A shallow patch of small side chains, exposed backbone and scattered charges offers a binder little to bury, so how should it divide its effort between nonpolar packing and polar bonds? That is the puzzle posed by this site on a MarR family winged helix-turn-helix transcriptional regulator from Alphaproteobacteria. The binder is a nanobody, and both chains are numbered sequentially, without an antibody scheme. All structures here come from modelling, and every binding effect is predicted from them rather than measured.

Target: MAPAGLSVSQFSILSLLQAYQSLKITSLAEMLSMERTTLVRALKPLQAAGWIVAGRADSGRAFDVTLSPSGDAKVAEAIPLWKSAQDAFEREVGQDRAVRIRDEILELNLGG

Starting nanobody: EVQLVESGGGLVQAGGSLRLSCVASGITFSNYALAWYRQPPGNERDWVATIFDDEINYADSVKGRFTVSRDNAKNTLYLQMNSLEPEDTATYYCWDHRGRIWGQGTLVTVSS

Predicted complex (target, then binder):
Amino acid sequence: MAPAGLSVSQFSILSLLQAYQSLKITSLAEMLSMERTTLVRALKPLQAAGWIVAGRADSGRAFDVTLSPSGDAKVAEAIPLWKSAQDAFEREVGQDRAVRIRDEILELNLGG
Amino acid sequence: EVQLVESGGGLVQAGGSLRLSCVASGITFSNYALAWYRQPPGNERDWVATIFDDEINYADSVKGRFTVSRDNAKNTLYLQMNSLEPEDTATYYCWDHRGRIWGQGTLVTVSS
């Protein structure tokens, strides 16, 4: 399932950046339960698309990751499509089961 | 405090070239991710290119025709636009990711 042409990881990354404006790579990796190197690789396509920008170069690498204006527009486009896909999933498997599945996924993502 | 001033726009025939400038004040230019956006008449702003450190990313529509560069001593970002097409007609804006500040824009009109 790829609403708006985004993977689950890509949508999750962009959504967190919309909510928090700017995040350090370490914080973003922790929130997504990703290894830092995995996150850096996942960020490259988003950067190539112009949806994210790095905040500082003085450390020799990006410290903050920020949602760009075009990234903000992409998330705004994606949210209703993502919601429609979630609603369709709930209709297929039932609301109670969908909530349990979502809760289990969230519990897995709280690990660090 | 942070100010971005674009210049270099004008009227040009299809196939022609222009170089846009964006002069920045109130920031340490080498530490910032900067971008060019454009707004065609009656449309939303579209991402054109982003520069961060030594990494430059371009929208597919301008790859091979536009080149971004910067002069840190002059606190100036450049956009060299070659092989211009009527679809490139737009107001071009400089964007600073940290300050989230737009310049005033410079109009580029490409005639057929």
């Amino acid at each position: 399932m790829a609403p708006a042409g985004l993977s689950v990881s890509q949508f999750s990354i962009l959504s967190l950046l919309q909510a928090y404006q700017s995040l350090k790579i370490t914080s973003l990796a922790e929130m997504l339960s990703m290894e830092r190197t995995t996150l850096v690789r996942a960020l490259k396509p988003l950067q190539a698309a112009g949806w994210i920008v790095a905040g500082r170069a003085d450390s020799g690498r990006a410290f903050d990751v920020t949602l760009s204006p075009s990234g903000d527009a992409k998330v705004a486009e994606a949210i209703p499509l993502w919601k429609s896909a979630q609603d369709a999933f709930e209709r297929e498997v039932g609301q109670d089961r969908a909530v349990r599945i979502r809760d289990e996924i969230l519990e897995l993502n709280l690990g660090g | 405090e942070v100010q971005l001033v674009e210049s270099g726009g004008g009227l040009v025939q299809a196939g022609g070239s222009l170089r846009l400038s964006c002069v920045a004040s109130g920031i340490t230019f080498s530490n910032y991710a900067l971008a060019w956006y454009r707004q065609p008449p009656g449309n939303e702003r579209d991402w054109v290119a982003t520069i961060f450190d030594d990494e430059i990313n371009y929208a597919d529509s301008v790859k091979g025709r536009f080149t971004v560069s910067r002069d840190n001593a002059k606190n100036t970002l450049y956009l060299q636009m070659n092989s211009l097409e009527p679809e490139d007609t737009a107001t071009y804006y400089c964007w600073d990711h940290r300050g989230r500040i737009w310049g005033q824009g410079t109009l580029v009109t490409v005639s057929s």

At the outset, the binder's Y37, W95 and W102 gather around the target's helical P69, while binder W47 covers target A48, A49 and G50. Binder F52 and H97 lie against the target's strands. Each design is compared with the template, meaning the best design so far.

Problem. Which direction does predicted binding move with S30→N and W95→H?

Solution. Sharply downward. Binder S30, in CDR1, has no stable contact, whereas W95, in CDR3, rests on target P69. The variant cannot be placed reliably. Histidine probably covers proline less well than a broad indole, but the two swaps cannot be separated.

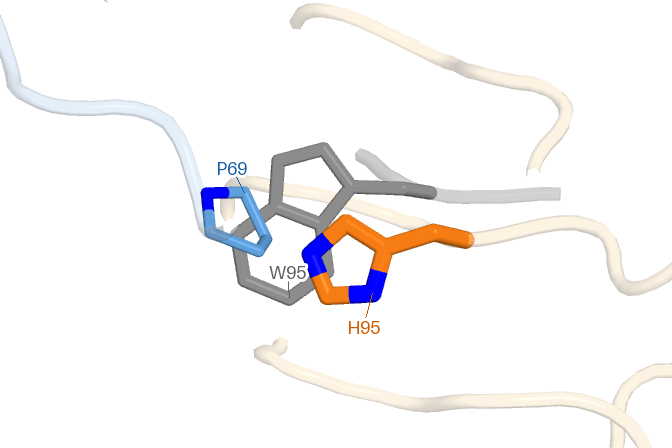
W95→H beside target P69, with the old side chain gray, the new one orange and target residues blue. Here and below, any dashes link polar atoms that lie close in one sampled model; the description keeps to bonds found in a majority of the models.

Problem. Suppose someone swaps in N31→P and R100→Y. Is that a predicted upgrade?

Solution. No, a large downgrade, with no dependable binding arrangement. Binder N31, in CDR1, only grazes target R56, and R100, in CDR3, hydrogen-bonds to the backbone of target L67. Proline may distort its loop, and tyrosine lacks arginine's charge and flexibility. Either could be responsible.

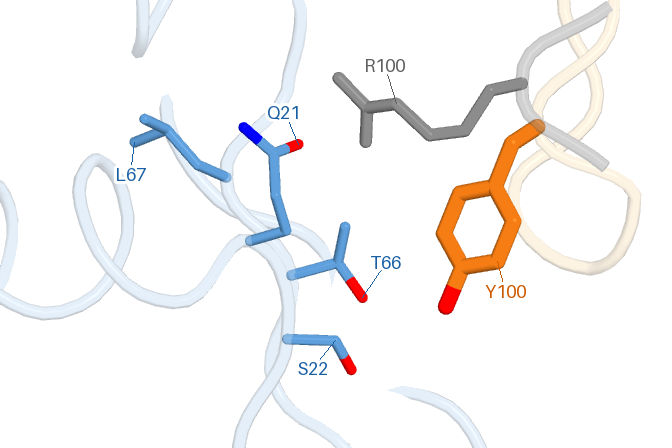
R100→Y with target Q21, S22, T66 and L67.

Problem. Classify the modelled effect of A33→V on affinity: enhancing, neutral or detrimental?

Solution. Strongly detrimental. Binder A33, in CDR1, lightly touches target V53 and A54, and with valine no convincing complex emerges. Presumably there is too little room beside this strand for a branched side chain.

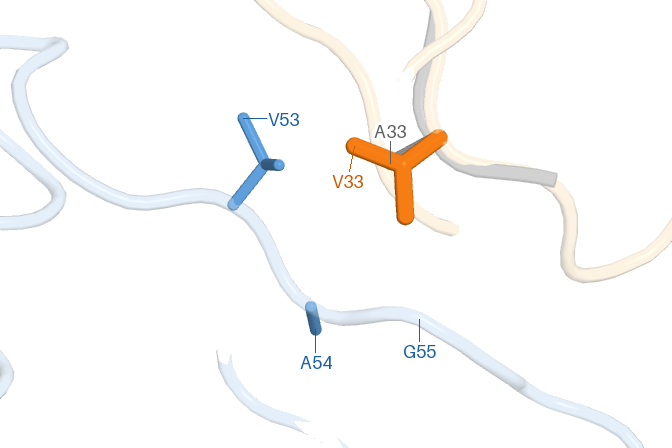
A33→V, laid onto the template's pose, with target V53, A54 and G55.

Problem. Label R100→K as a predicted gain, loss or neutral change.

Solution. Neutral. Arginine's hydrogen bond to the backbone of target L67 gives way to a faint touch from lysine. That bond appears dispensable, at least while the side chain stays long and positive.

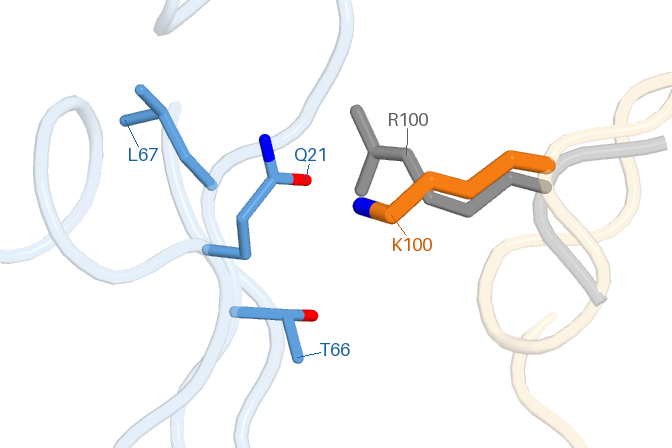
R100→K with target Q21, T66 and L67.

Problem. Which way is binding expected to move with R100→I?

Solution. Far downward. Isoleucine's side chain cannot bond to the backbone of target L67, and the model settles on no reliable placement. Since lysine loses that bond harmlessly, the likelier cause is trading a flexible, charged side chain for a branched, nonpolar one.

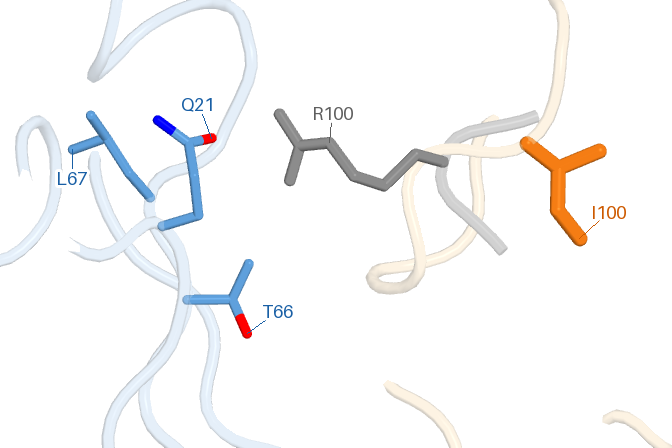
R100→I with target Q21, T66 and L67.

Problem. Would E55→D with N57→Y, both in CDR2, upgrade predicted binding?

Solution. No, a downgrade. Binder E55 forms a salt bridge with target K44, while aspartate, one carbon shorter, holds no lasting contact. Tyrosine at binder position 57 extends the packing from target A48 to Q47. The lost bridge is the natural suspect, though this pair does not isolate it.

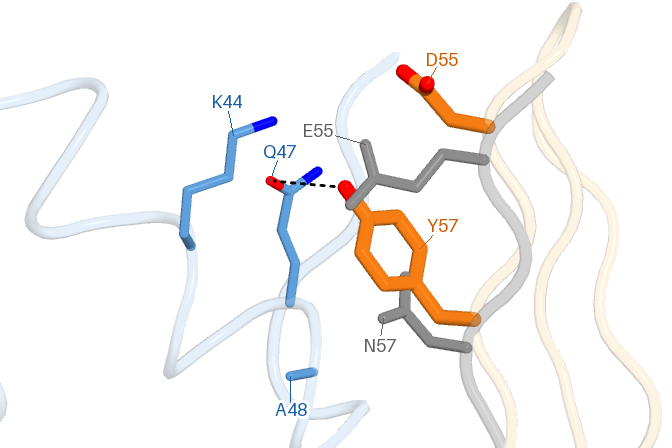
E55→D and N57→Y with target K44, Q47 and A48.

Problem. Is N31→D enhancing, neutral or detrimental to computed affinity?

Solution. Enhancing. Both side chains merely brush target R56, so the contacts do not explain the gain. A negative charge near that arginine may help at a distance. The template now carries D31.

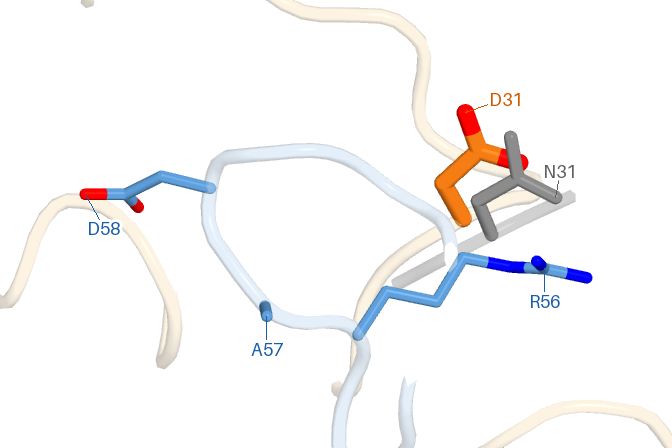
N31→D with target R56, A57 and D58.

Problem. Do H97→Q and R98→I, in CDR3, make a predicted gain, a loss or neither?

Solution. A loss. Glutamine keeps histidine's packing on target V53 and T66 and its hydrogen bond to T66, but gives up target S68. Isoleucine drops the salt bridge that binder R98 makes with target D58 in this template. A new backbone-to-backbone bond from binder D31 to target R56, and packing of binder W95 on target V53, evidently do not compensate. The blame cannot be divided.

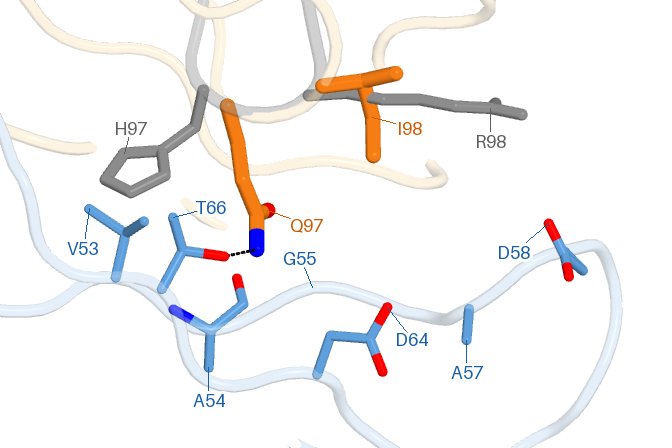
H97→Q and R98→I with target V53, D58, T66 and neighbors.

Problem. Where do F52→W and W95→I send predicted binding?

Solution. Steeply downward, leaving no trustworthy complex. Binder F52, in CDR2, lies on target A54 and G55, where tryptophan may be too bulky. Isoleucine also removes the aromatic face that binder W95 presents to target P69. Either swap might suffice.

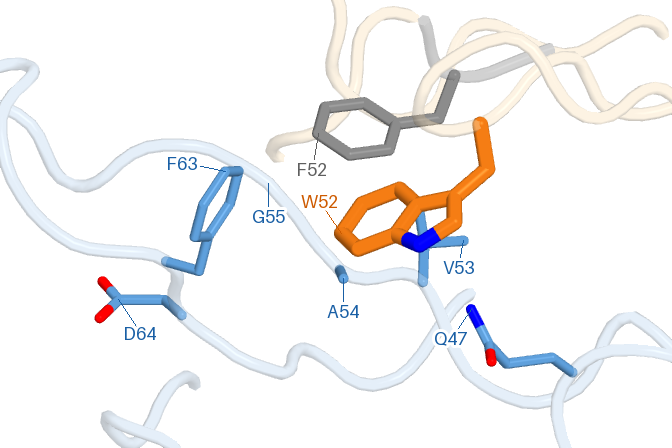
F52→W, laid onto the template's pose, with target Q47, V53, A54 and G55.

Problem. Suppose T50→M accompanies F52→W. Is an upgrade expected?

Solution. No, a severe downgrade, and the binder's placement becomes uncertain. Binder T50, in CDR2, sits against target V53, and F52 against target A54 and G55. Enlarging both may crowd the strand. Both designs with W52 fare badly, but neither tests it alone.

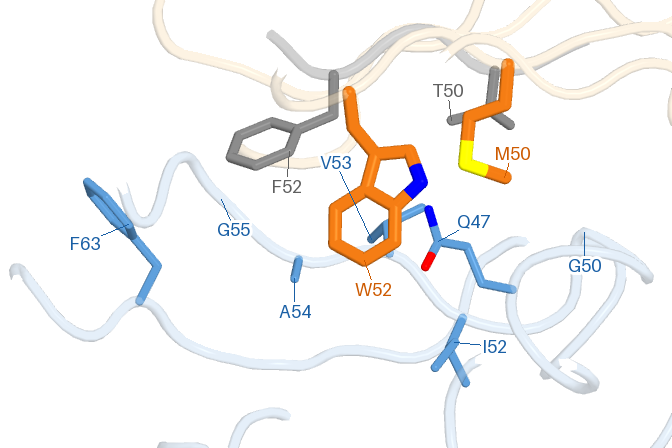
T50→M and F52→W with target G50, V53, A54 and G55.

Problem. Classify A33→P with R100→T for modelled affinity.

Solution. Strongly detrimental. In the template, binder A33 packs against target V53 and binder R100 bonds to the backbone of target L67; the variant finds no credible fit. Both positions have already rejected another single swap, so either the rigid proline or the short, uncharged threonine could account for this.

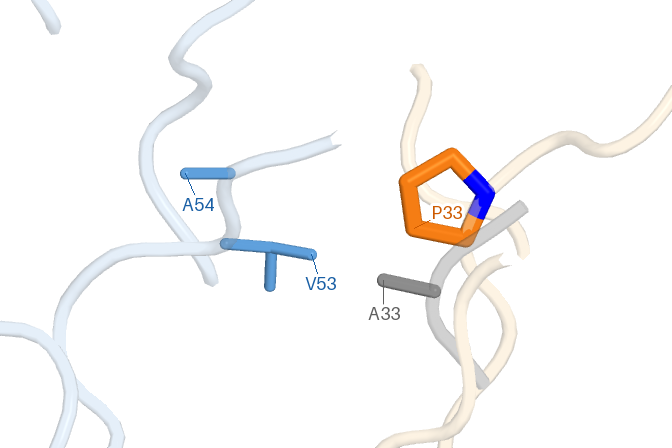
A33→P with target V53 and A54.

Problem. Label F52→N for predicted binding: gain, loss or neutral?

Solution. Gain. Phenylalanine's packing on target A54 and G55 is replaced by a hydrogen bond from asparagine to the backbone of A54. With so little side chain to bury there, a small amide plausibly suits the strand better than a ring. The gain comes even though binder R100 loses its bond to target L67. N52 joins the template.

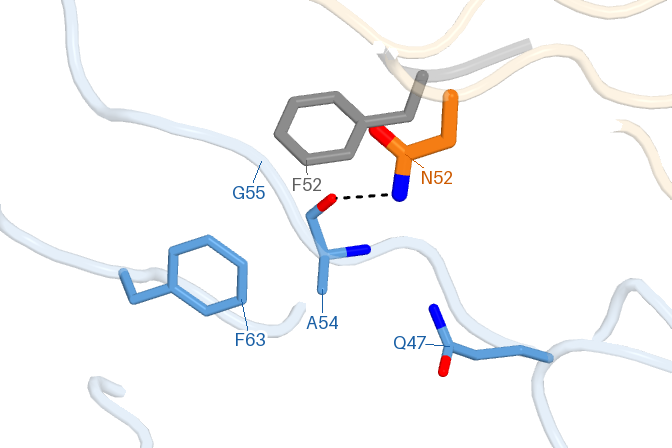
F52→N with target Q47, A54, G55 and F63.

Problem. Which direction does T50→I take computed binding?

Solution. Far downward. Threonine just touches target V53 in this template, whereas isoleucine presses on target G50. Meanwhile binder Y37 loses packing and a hydrogen bond with target S70, and binder N57 leaves target A48. The larger side chain seems to lever its neighbors away, which would also fit the methionine design.

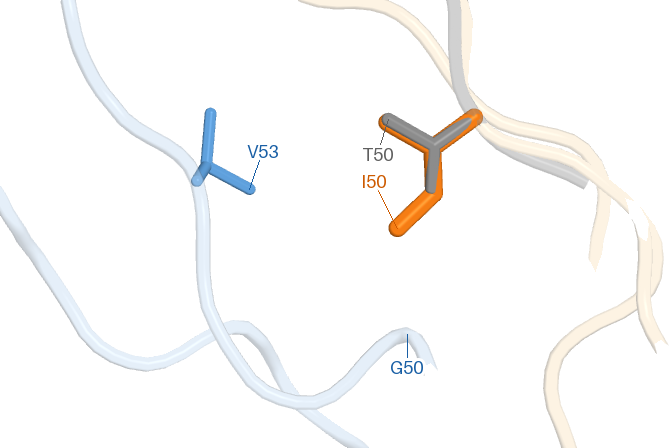
T50→I with target G50 and V53.

Problem. Would Y32→E and R98→Y together be a predicted upgrade?

Solution. Yes, an upgrade. Neither binder Y32, in CDR1, nor R98 has a persistent contact in this template. Now Y98 packs against target R61, and E32 grazes it. An aromatic ring and a nearby negative charge both suit arginine, so the credit stays shared. New hydrogen bonds join binder D31's backbone to target R61 and binder E55 to target Q47, and binder H97 packs on target S68. Bonds from binder Y37 to target S70 and binder R100 to target Q21 are lost. Both swaps enter the template.

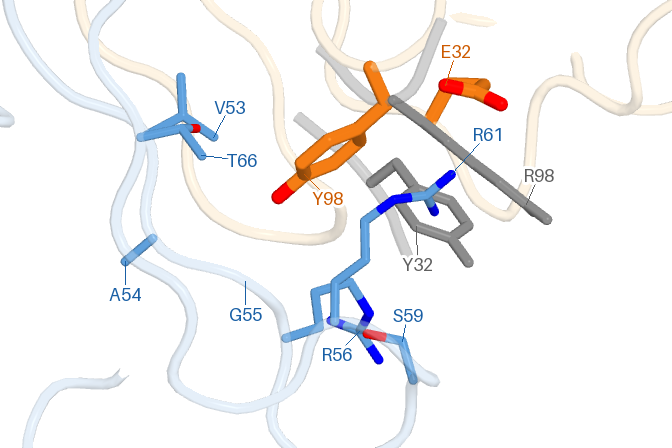
Y32→E and R98→Y with target R56, S59, R61 and neighbors.

Problem. How does N57→Y alone classify for expected affinity?

Solution. Neutral. Tyrosine again covers target Q47 as well as A48, where asparagine packs only on A48, without evident benefit. This points toward E55→D as the cause of the earlier pair's loss, although the template has since changed.

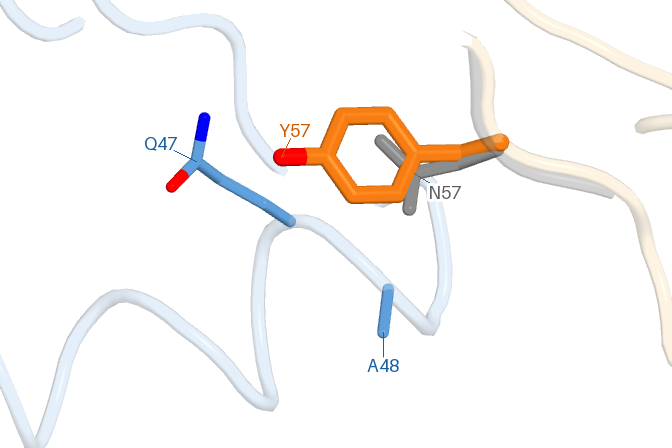
N57→Y with target Q47 and A48.

Problem. Is G99→N a predicted gain, a loss or neutral?

Solution. Neutral. Neither glycine nor asparagine at this CDR3 position engages the target consistently, so there is probably little to win or lose. The template keeps G99.

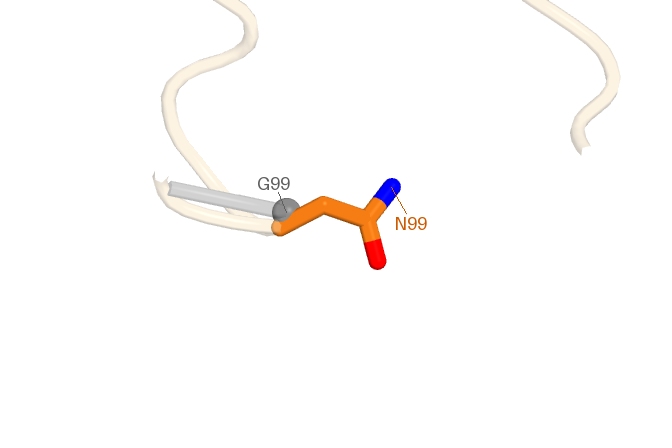
G99→N, with no target residue close enough to be drawn.

The best design overall carries N31→D, Y32→E, F52→N and R98→Y. It is predicted to bind far better than the starting nanobody, with moderate confidence in its modelled interface.

Final nanobody: EVQLVESGGGLVQAGGSLRLSCVASGITFSDEALAWYRQPPGNERDWVATINDDEINYADSVKGRFTVSRDNAKNTLYLQMNSLEPEDTATYYCWDHYGRIWGQGTLVTVSS

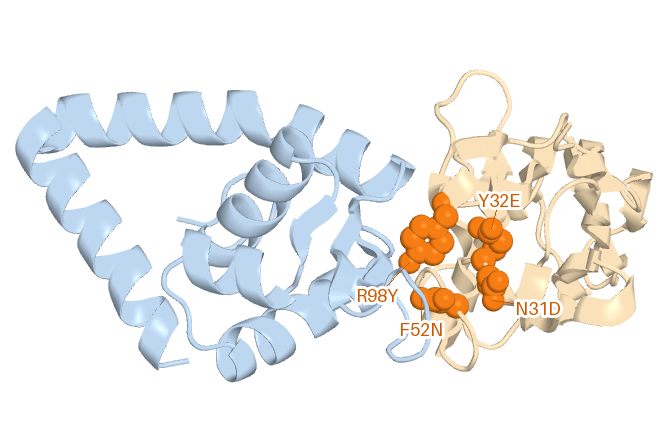
The whole final complex, with the target pale blue, the binder pale orange and side chains that differ from the start as orange spheres.

What does this target want? The predictions favor keeping binder Y37, W95 and W102 as aromatic cover for target P69, and W47 over target A49 and G50, although none is tested alone. Along the strands, they favor a small amide at binder position 52 to bond with the backbone of target A54, with binder H97 retained against target V53, T66 and S68. Binder position 100, whose arginine bonds to target L67 again in the final model, appears to need a long, positive side chain.

Around target R56 and R61, the models favor acidic and aromatic partners: binder D31, the E32 and Y98 pair, and D53, which forms a salt bridge with R56. Binder position 55 seems to need glutamate's reach, while 57 and 99 tolerate the swaps tried. The predictions argue against added bulk at binder positions 33 and 50 and a branched, nonpolar residue at 100. Less certainly, they disfavor tryptophan at 52, replacing W95, and proline in CDR1.